Researcher: The surface our binder covers is a patch of helices and adjoining loops on a hydrogenase maturation protease from Cyanobacteriota. The binder is a helical miniprotein of 70 residues.

The target sequence: MNTTFSNDQNHINLVIGYGDKKKSDEGAGCHVAELIKQQKSENIEAVSVSNLTPSLASLIVQAKIVIFINTYELFENMQSEIIVKHFLANHELTNTEIDYPGSPDSLLSFVNATYDDEPNAFWIQIPATNHYNGDDFSNLTQQAIEDTIDYLKQEKIITH

The starting binder: MKFEFLSPEAKELIKILLNLFKKLALAKDEEESEKFFKKFKKAYKKARKYLSREELKEIFKDYFRKVFRR

Predicted starting complex, target first:
Amino acid sequence: MNTTFSNDQNHINLVIGYGDKKKSDEGAGCHVAELIKQQKSENIEAVSVSNLTPSLASLIVQAKIVIFINTYELFENMQSEIIVKHFLANHELTNTEIDYPGSPDSLLSFVNATYDDEPNAFWIQIPATNHYNGDDFSNLTQQAIEDTIDYLKQEKIITH
Amino acid sequence: MKFEFLSPEAKELIKILLNLFKKLALAKDEEESEKFFKKFKKAYKKARKYLSREELKEIFKDYFRKVFRR
């Protein structure tokens, strides 16, 4: 029994928003995490970071569900919808040695290799078009932020 | 644990690896994390000459529990 989890009886949902908050749309994942953090729900933890790092592993192992949220570059001819990926536990069991955990895939592999844990994980990518310095979101990205919140509510990861 | 059967070289590598594991957990930013990760990866590869992936997972798991007993 992990002592961290036996203290609460309840496993938390963890939201990790990441990206550059100073480059407009690139901060969208961080913004979602900050909105969720403001809810102060007992069952939900949210963190906003510039980059994924190994230090997040100790939080990840305490969570039942982990949601990574960042952005993707929107090109012409692409749909402007959020992209949601559900990780299968076996993705971390490759022949490859550990790599720097700068992406959800590599961070989950690091967590498995060092903390011996396989959390239920999702990755949401918000479309981004505005990369200039600033903290304004394009209309497209603002809509996708709202879509991300709606998705998390529909999946019961966050509350109203 | 089977540490008493490991060579002094293997025991020293494991000490280095665990120290780097702790530094990674406590790193303040990406620059610090990348610096320590490069060292961690090298130490991990060397440690794999003496210990399986599963044995190292046990060592990290035990160490993690000890670090969280503050």

How do the two meet?

Modeller: The binder's first helix lays F21 against target T114 and Y115, and L24 against target P54 and F110. Its second brings F37 and F40 to target F110, and its third places K57, F60 and F64 along target N112 to D116. All structures and outcomes here are computed, not measured: binding changes reflect how a structure prediction rates each variant's interface.

Researcher: What does L24→M + F37→V + K57→W do, with a mutation in each helix?

Modeller: The predicted effect is negative. The binder sits differently, with M24 and V37 both off target F110. W57 finds target T96, I98 and S109, but gives up lysine's hydrogen bond to N112 and salt bridge with D116. Any of these losses could matter, and this variant cannot separate them.

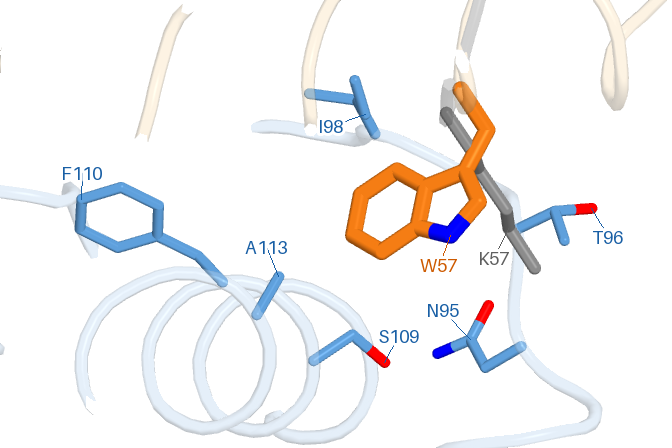
K57→W near target T96, I98, S109 and A113, with the old side chain gray, the new one orange and target residues blue. These views use one predicted model apiece and draw its polar contacts as dashes; only those that persist from model to model count as bonds in the text.

Researcher: And L24→Y alone?

Modeller: A strongly negative predicted effect. Leucine rests against target P54 and F110, whereas with tyrosine the binder has no reliable placement. The larger, rigid ring may not fit there.

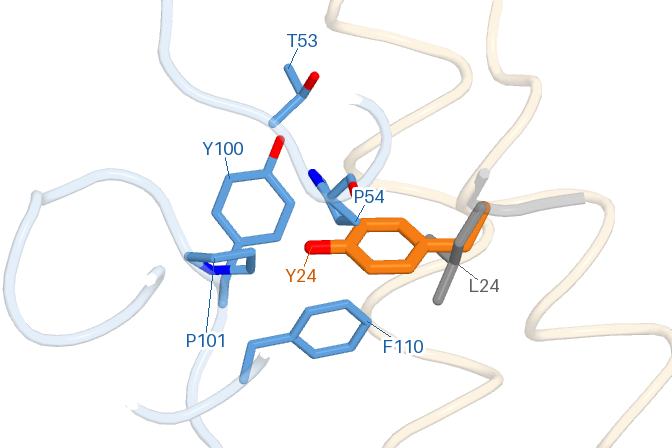
L24→Y beside target P54 and F110.

Researcher: What about F21→W, also in the first helix?

Modeller: That too is predicted to be strongly negative. Phenylalanine lies on target T114 and Y115, and tryptophan leaves the docking uncertain, perhaps because its double ring needs more room.

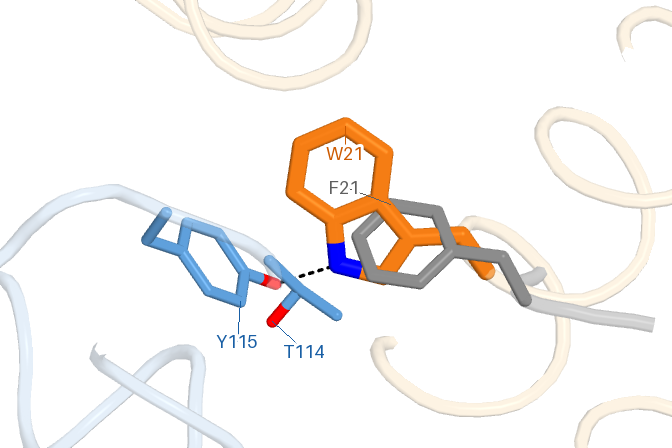
F21→W with target T114 and Y115.

Researcher: How does K2→N + R53→K + R65→K fare?

Modeller: The predicted effect is neutral. Binder positions 2 and 65 have no consistent partner before or after, and position 53 only grazes target T94 either way, so little seems at stake. The starting design remains the current lead.

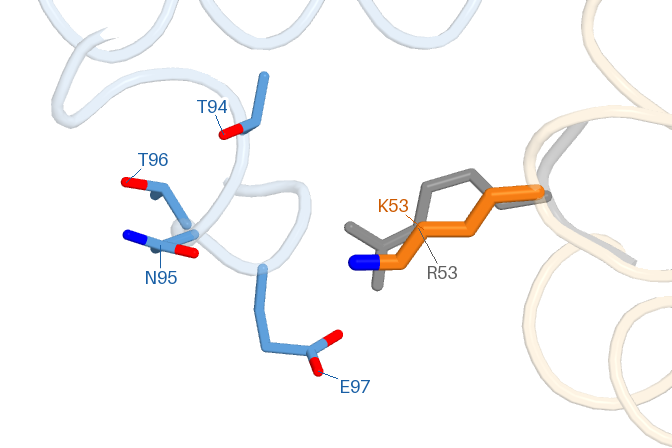
R53→K near target T94 and N95.

Researcher: K57→Q, in the third helix?

Modeller: The prediction is strongly negative. Lysine hydrogen-bonds to target N112, leans on A113 and pairs with the acidic D116. Glutamine is shorter and uncharged, and no dependable binding arrangement emerges, suggesting that reach, charge or both matter.

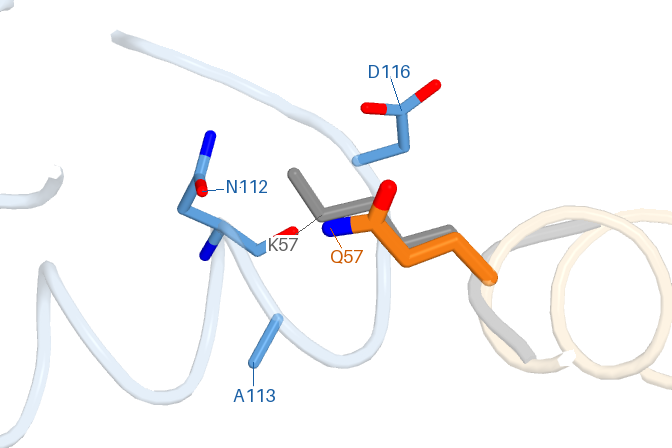
K57→Q with target N112, A113 and D116.

Researcher: And K61→L, one turn along?

Modeller: Its predicted effect is negative. Lysine only brushes target T114 and D116, while leucine settles against Y115, so an added contact need not help. Removing a positive charge near target D116 may cost more than the packing returns.

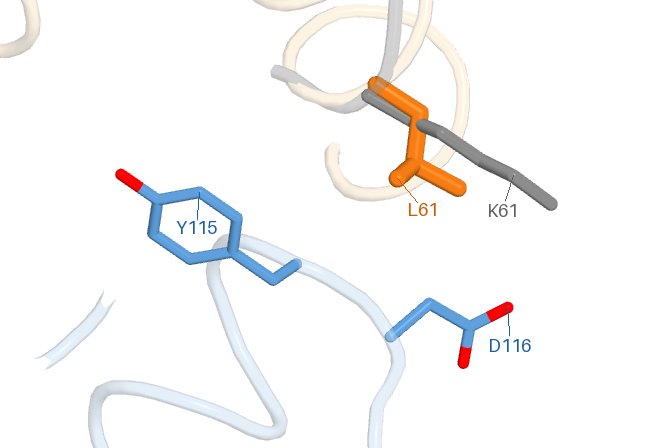
K61→L beside target Y115 and D116.

Researcher: What happens with F40→M + R65→E + F68→E?

Modeller: Together they have a strongly negative predicted effect, and the binder's position becomes unclear. F40 normally covers target F110 and T114, while binder R65 and F68 have no regular partners. The missing ring at 40 is a plausible cause, though the added negative charge could contribute.

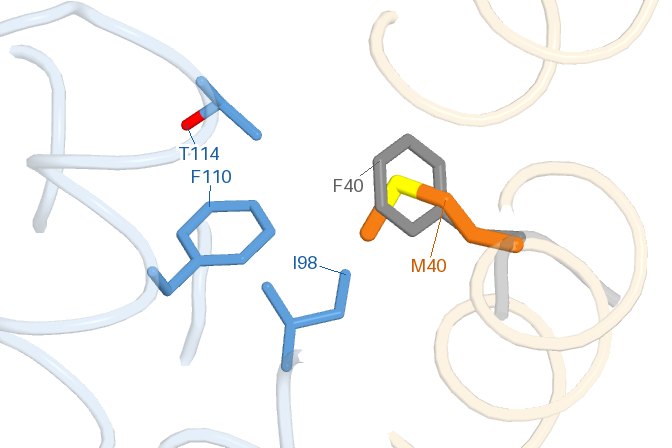
F40→M near target I98, F110 and T114.

Researcher: What about F40→A by itself?

Modeller: Again the predicted effect is strongly negative, with no trustworthy placement. Alanine's methyl group presumably cannot span target F110 and T114 as the ring does. Here the damage traces to binder position 40 alone.

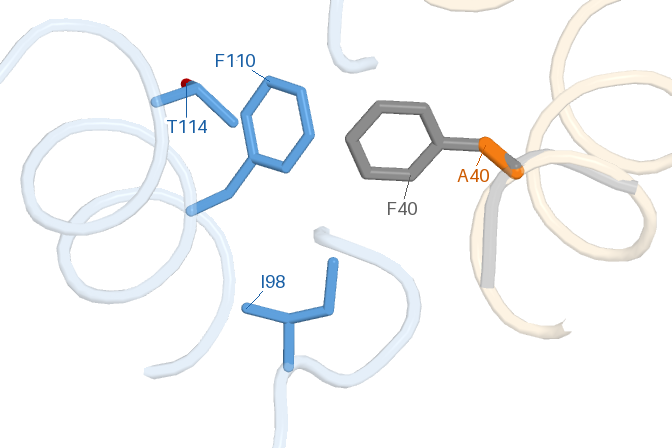
F40→A near target I98, F110 and T114.

Researcher: F60→L, in the third helix?

Modeller: It comes out negative in the prediction. Leucine still meets target T114, but binder S33 slips off target Y100 and binder K57 stops packing against target N112. Gains elsewhere, including a hydrogen bond from the binder's A25 backbone to target S58, apparently fail to compensate.

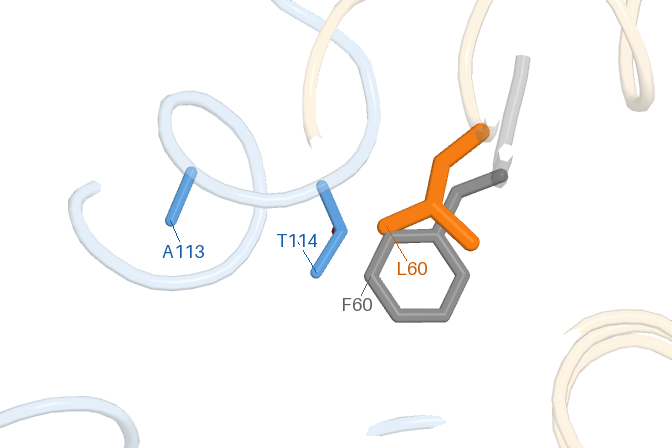
F60→L with target A113 and T114.

Researcher: How about F21→I?

Modeller: Predicted binding is essentially unchanged, so the mutation is not kept. Isoleucine holds target T114 and Y115, suggesting that a moderately sized hydrophobic group suffices. Binder K57 loses its salt bridge with target D116 while binder R53 gains a hydrogen bond to target N112, so that salt bridge appears replaceable.

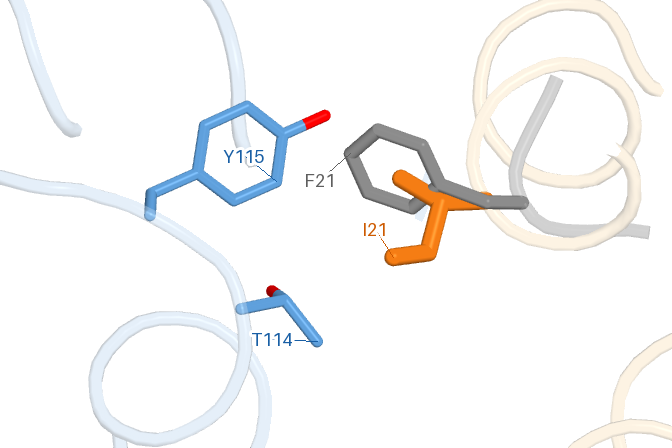
F21→I with target T114 and Y115.

Researcher: What does A25→L do, late in the first helix?

Modeller: The predicted effect is positive. Alanine hardly reaches target S55 and Y115, but leucine extends to F110. The binder shifts, bringing its F21 onto target F110 too, and its F37 from target I98 to L93 and S106. Fuller burial of the target's aromatic ring probably outweighs the lost hydrogen bond between binder K57 and target N112. This variant becomes the current lead.

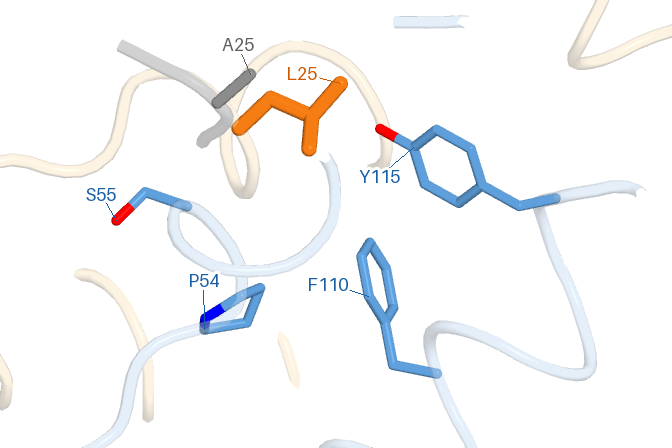
A25→L among target P54, S55, F110 and Y115.

Researcher: On that lead, E30→R, in the loop after the first helix?

Modeller: A large negative effect is predicted. Both side chains lie against target N51 and Y100, with the hydrogen bond moving from Y100 to N51. The binder shifts, however, pulling its L25 off target F110 and its F37 off target L93 and S106. The charge reversal may act by undoing that packing.

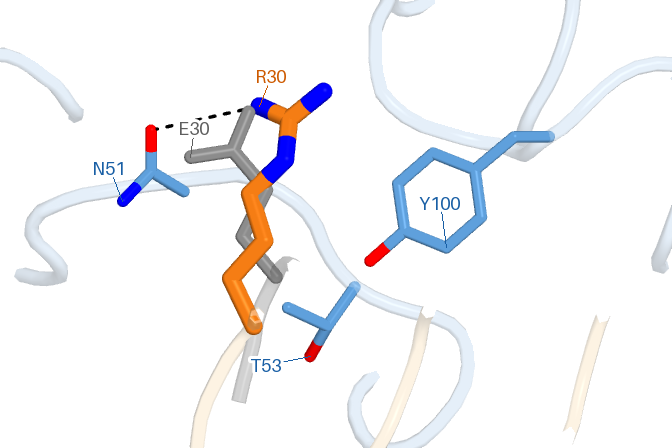
E30→R near target N51, T53 and Y100.

Researcher: And F60→Y?

Modeller: The predicted effect is strongly negative. Tyrosine adds only a hydroxyl to the ring that meets target T114, yet the binder no longer docks convincingly. Since leucine also does worse, this site seems to favor both phenylalanine's shape and its nonpolar tip.

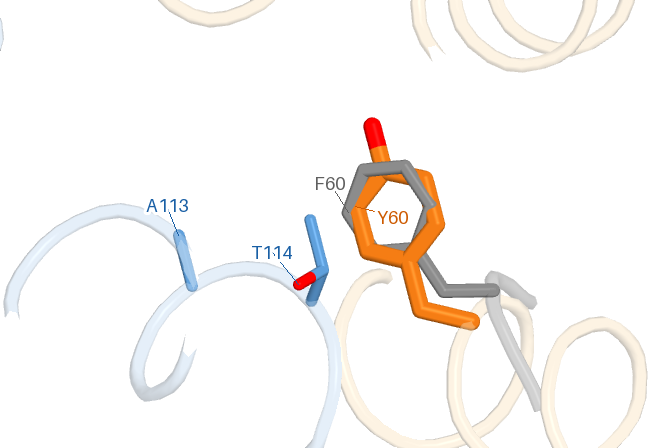
F60→Y with target A113 and T114.

Researcher: What about K41→F, in the second helix?

Modeller: Here the prediction is positive. Lysine touches target L93, hydrogen-bonds to the backbone of T96 and I98, and forms a salt bridge with D99. Phenylalanine gives up those polar links and nestles among target L93, I98, S109 and F110. Burying a ring may be worth more than bonds that compete with water. F41 joins L25 in the current lead.

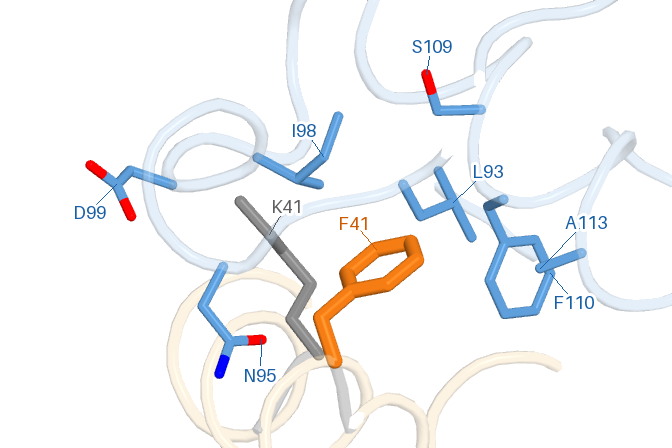
K41→F among target L93, I98, D99, S109 and F110.

Researcher: How does E30→Y compare?

Modeller: It is neutral in the prediction, and the current lead stays. Tyrosine loses glutamate's hydrogen bond to target N51 but remains against it and adds packing with Y100. Binder position 30 therefore seems not to need a negative charge, despite the result with arginine.

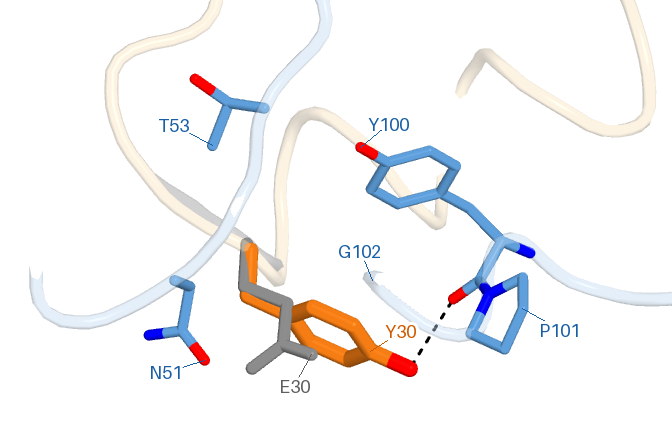
E30→Y near target N51 and Y100.

Researcher: F64→R, in the third helix?

Modeller: No appreciable effect is predicted, so it is not carried forward. Phenylalanine rests on target F5, whereas arginine lies along Y115 and hydrogen-bonds to the backbone of T114. That looks like an even trade.

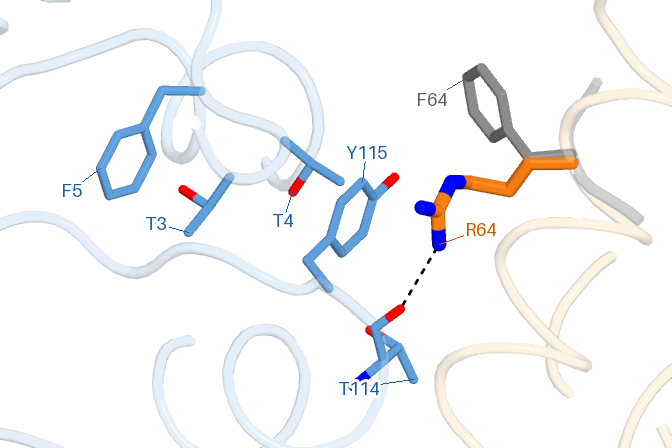
F64→R with target F5, T114 and Y115.

Researcher: What comes of L24→Q + A27→N + E30→Y?

Modeller: The combination has a positive predicted effect and becomes the current lead. Q24 keeps leucine's partners, target P54 and F110, adds A57 and Y115, and hydrogen-bonds to Y115. Binder position 27 still only skims target S55, and Y30 lets go of target N51. As the binder shifts, its F21 and L25 leave target F110, and its S33 hydrogen-bonds to target N51 and the L52 backbone. Glutamine, flexible and polar at the tip, may fit where tyrosine could not, but its share of the gain is not isolated.

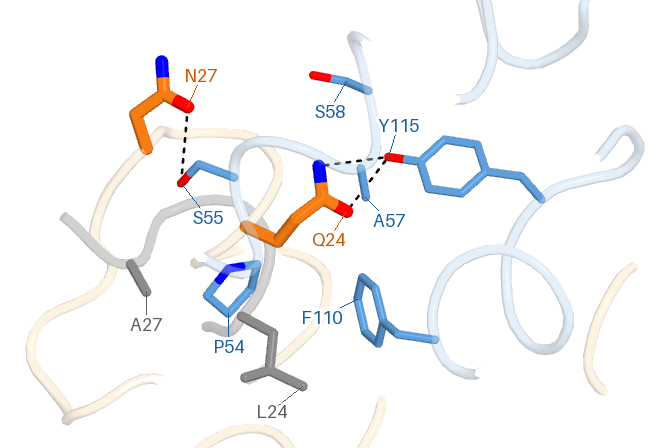
L24→Q + A27→N near target P54, S55, A57, F110 and Y115.

Researcher: And Q24→L + N27→T + F36→I?

Modeller: The predicted effect is negative, so the current lead stands. L24 loses the hydrogen bond to target Y115, although its backbone bonds to that of target S55, and T27 stays peripheral. I36 no longer reaches target P54 and F110 as phenylalanine does. The binder shifts, and its S33 loses its hydrogen bonds. Either position 24 or 36 could plausibly explain the decline.

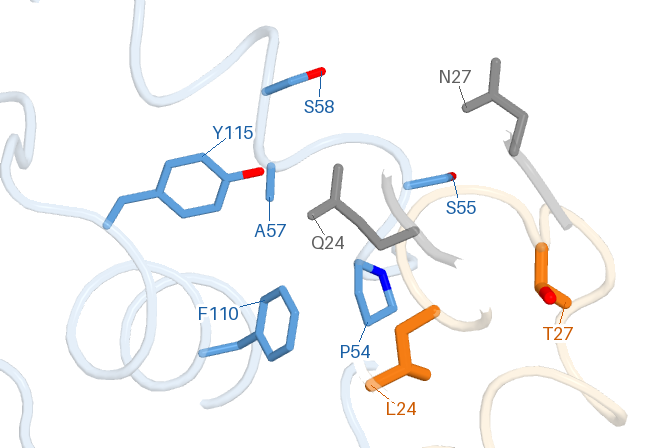
Q24→L + N27→T near target P54, S55, F110 and Y115.

Researcher: Which design is best overall?

Modeller: The one carrying L24→Q + A25→L + A27→N + E30→Y + K41→F. Its predicted binding is far better than the starting design's, and its interface is modelled with confidence.

Its sequence: MKFEFLSPEAKELIKILLNLFKKQLLNKDYEESEKFFKKFFKAYKKARKYLSREELKEIFKDYFRKVFRR

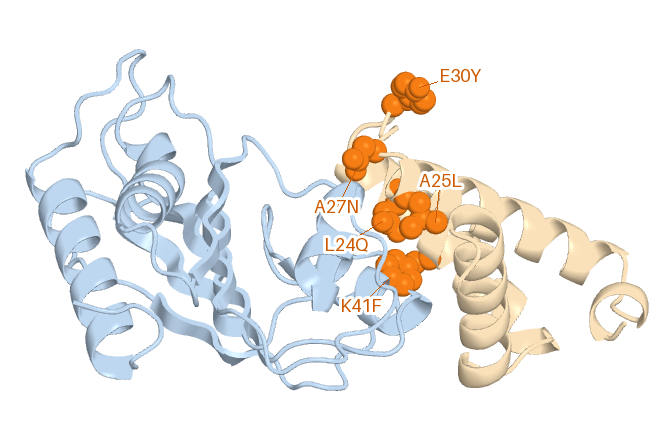
The final complex, with the target pale blue, the binder pale orange and side chains that differ from the start as orange spheres.

Researcher: So what does this target want from a binder?

Modeller: The predictions favor hydrophobic cover around target F110, supplied by binder F36, F37, F40 and F41, with single mutations supporting the rings at 40 and 41. Near target T114, they favor phenylalanine at binder position 60 and phenylalanine or isoleucine at 21. Leucine at 25 helps when introduced, although its contact with target F110 does not persist.

Around that core, the favored design makes polar links: binder Q24 to target Y115, binder S33 to target N51, binder K57 to the target backbone at N112 and Y115, and binder K61 to target D116. Binder position 64 accepts either phenylalanine or arginine.

In the binder, the predictions argue against tryptophan at 21, tyrosine at 24, arginine at 30, alanine at 40, leucine or tyrosine at 60, and trading the lysine at 57 for glutamine or the one at 61 for leucine.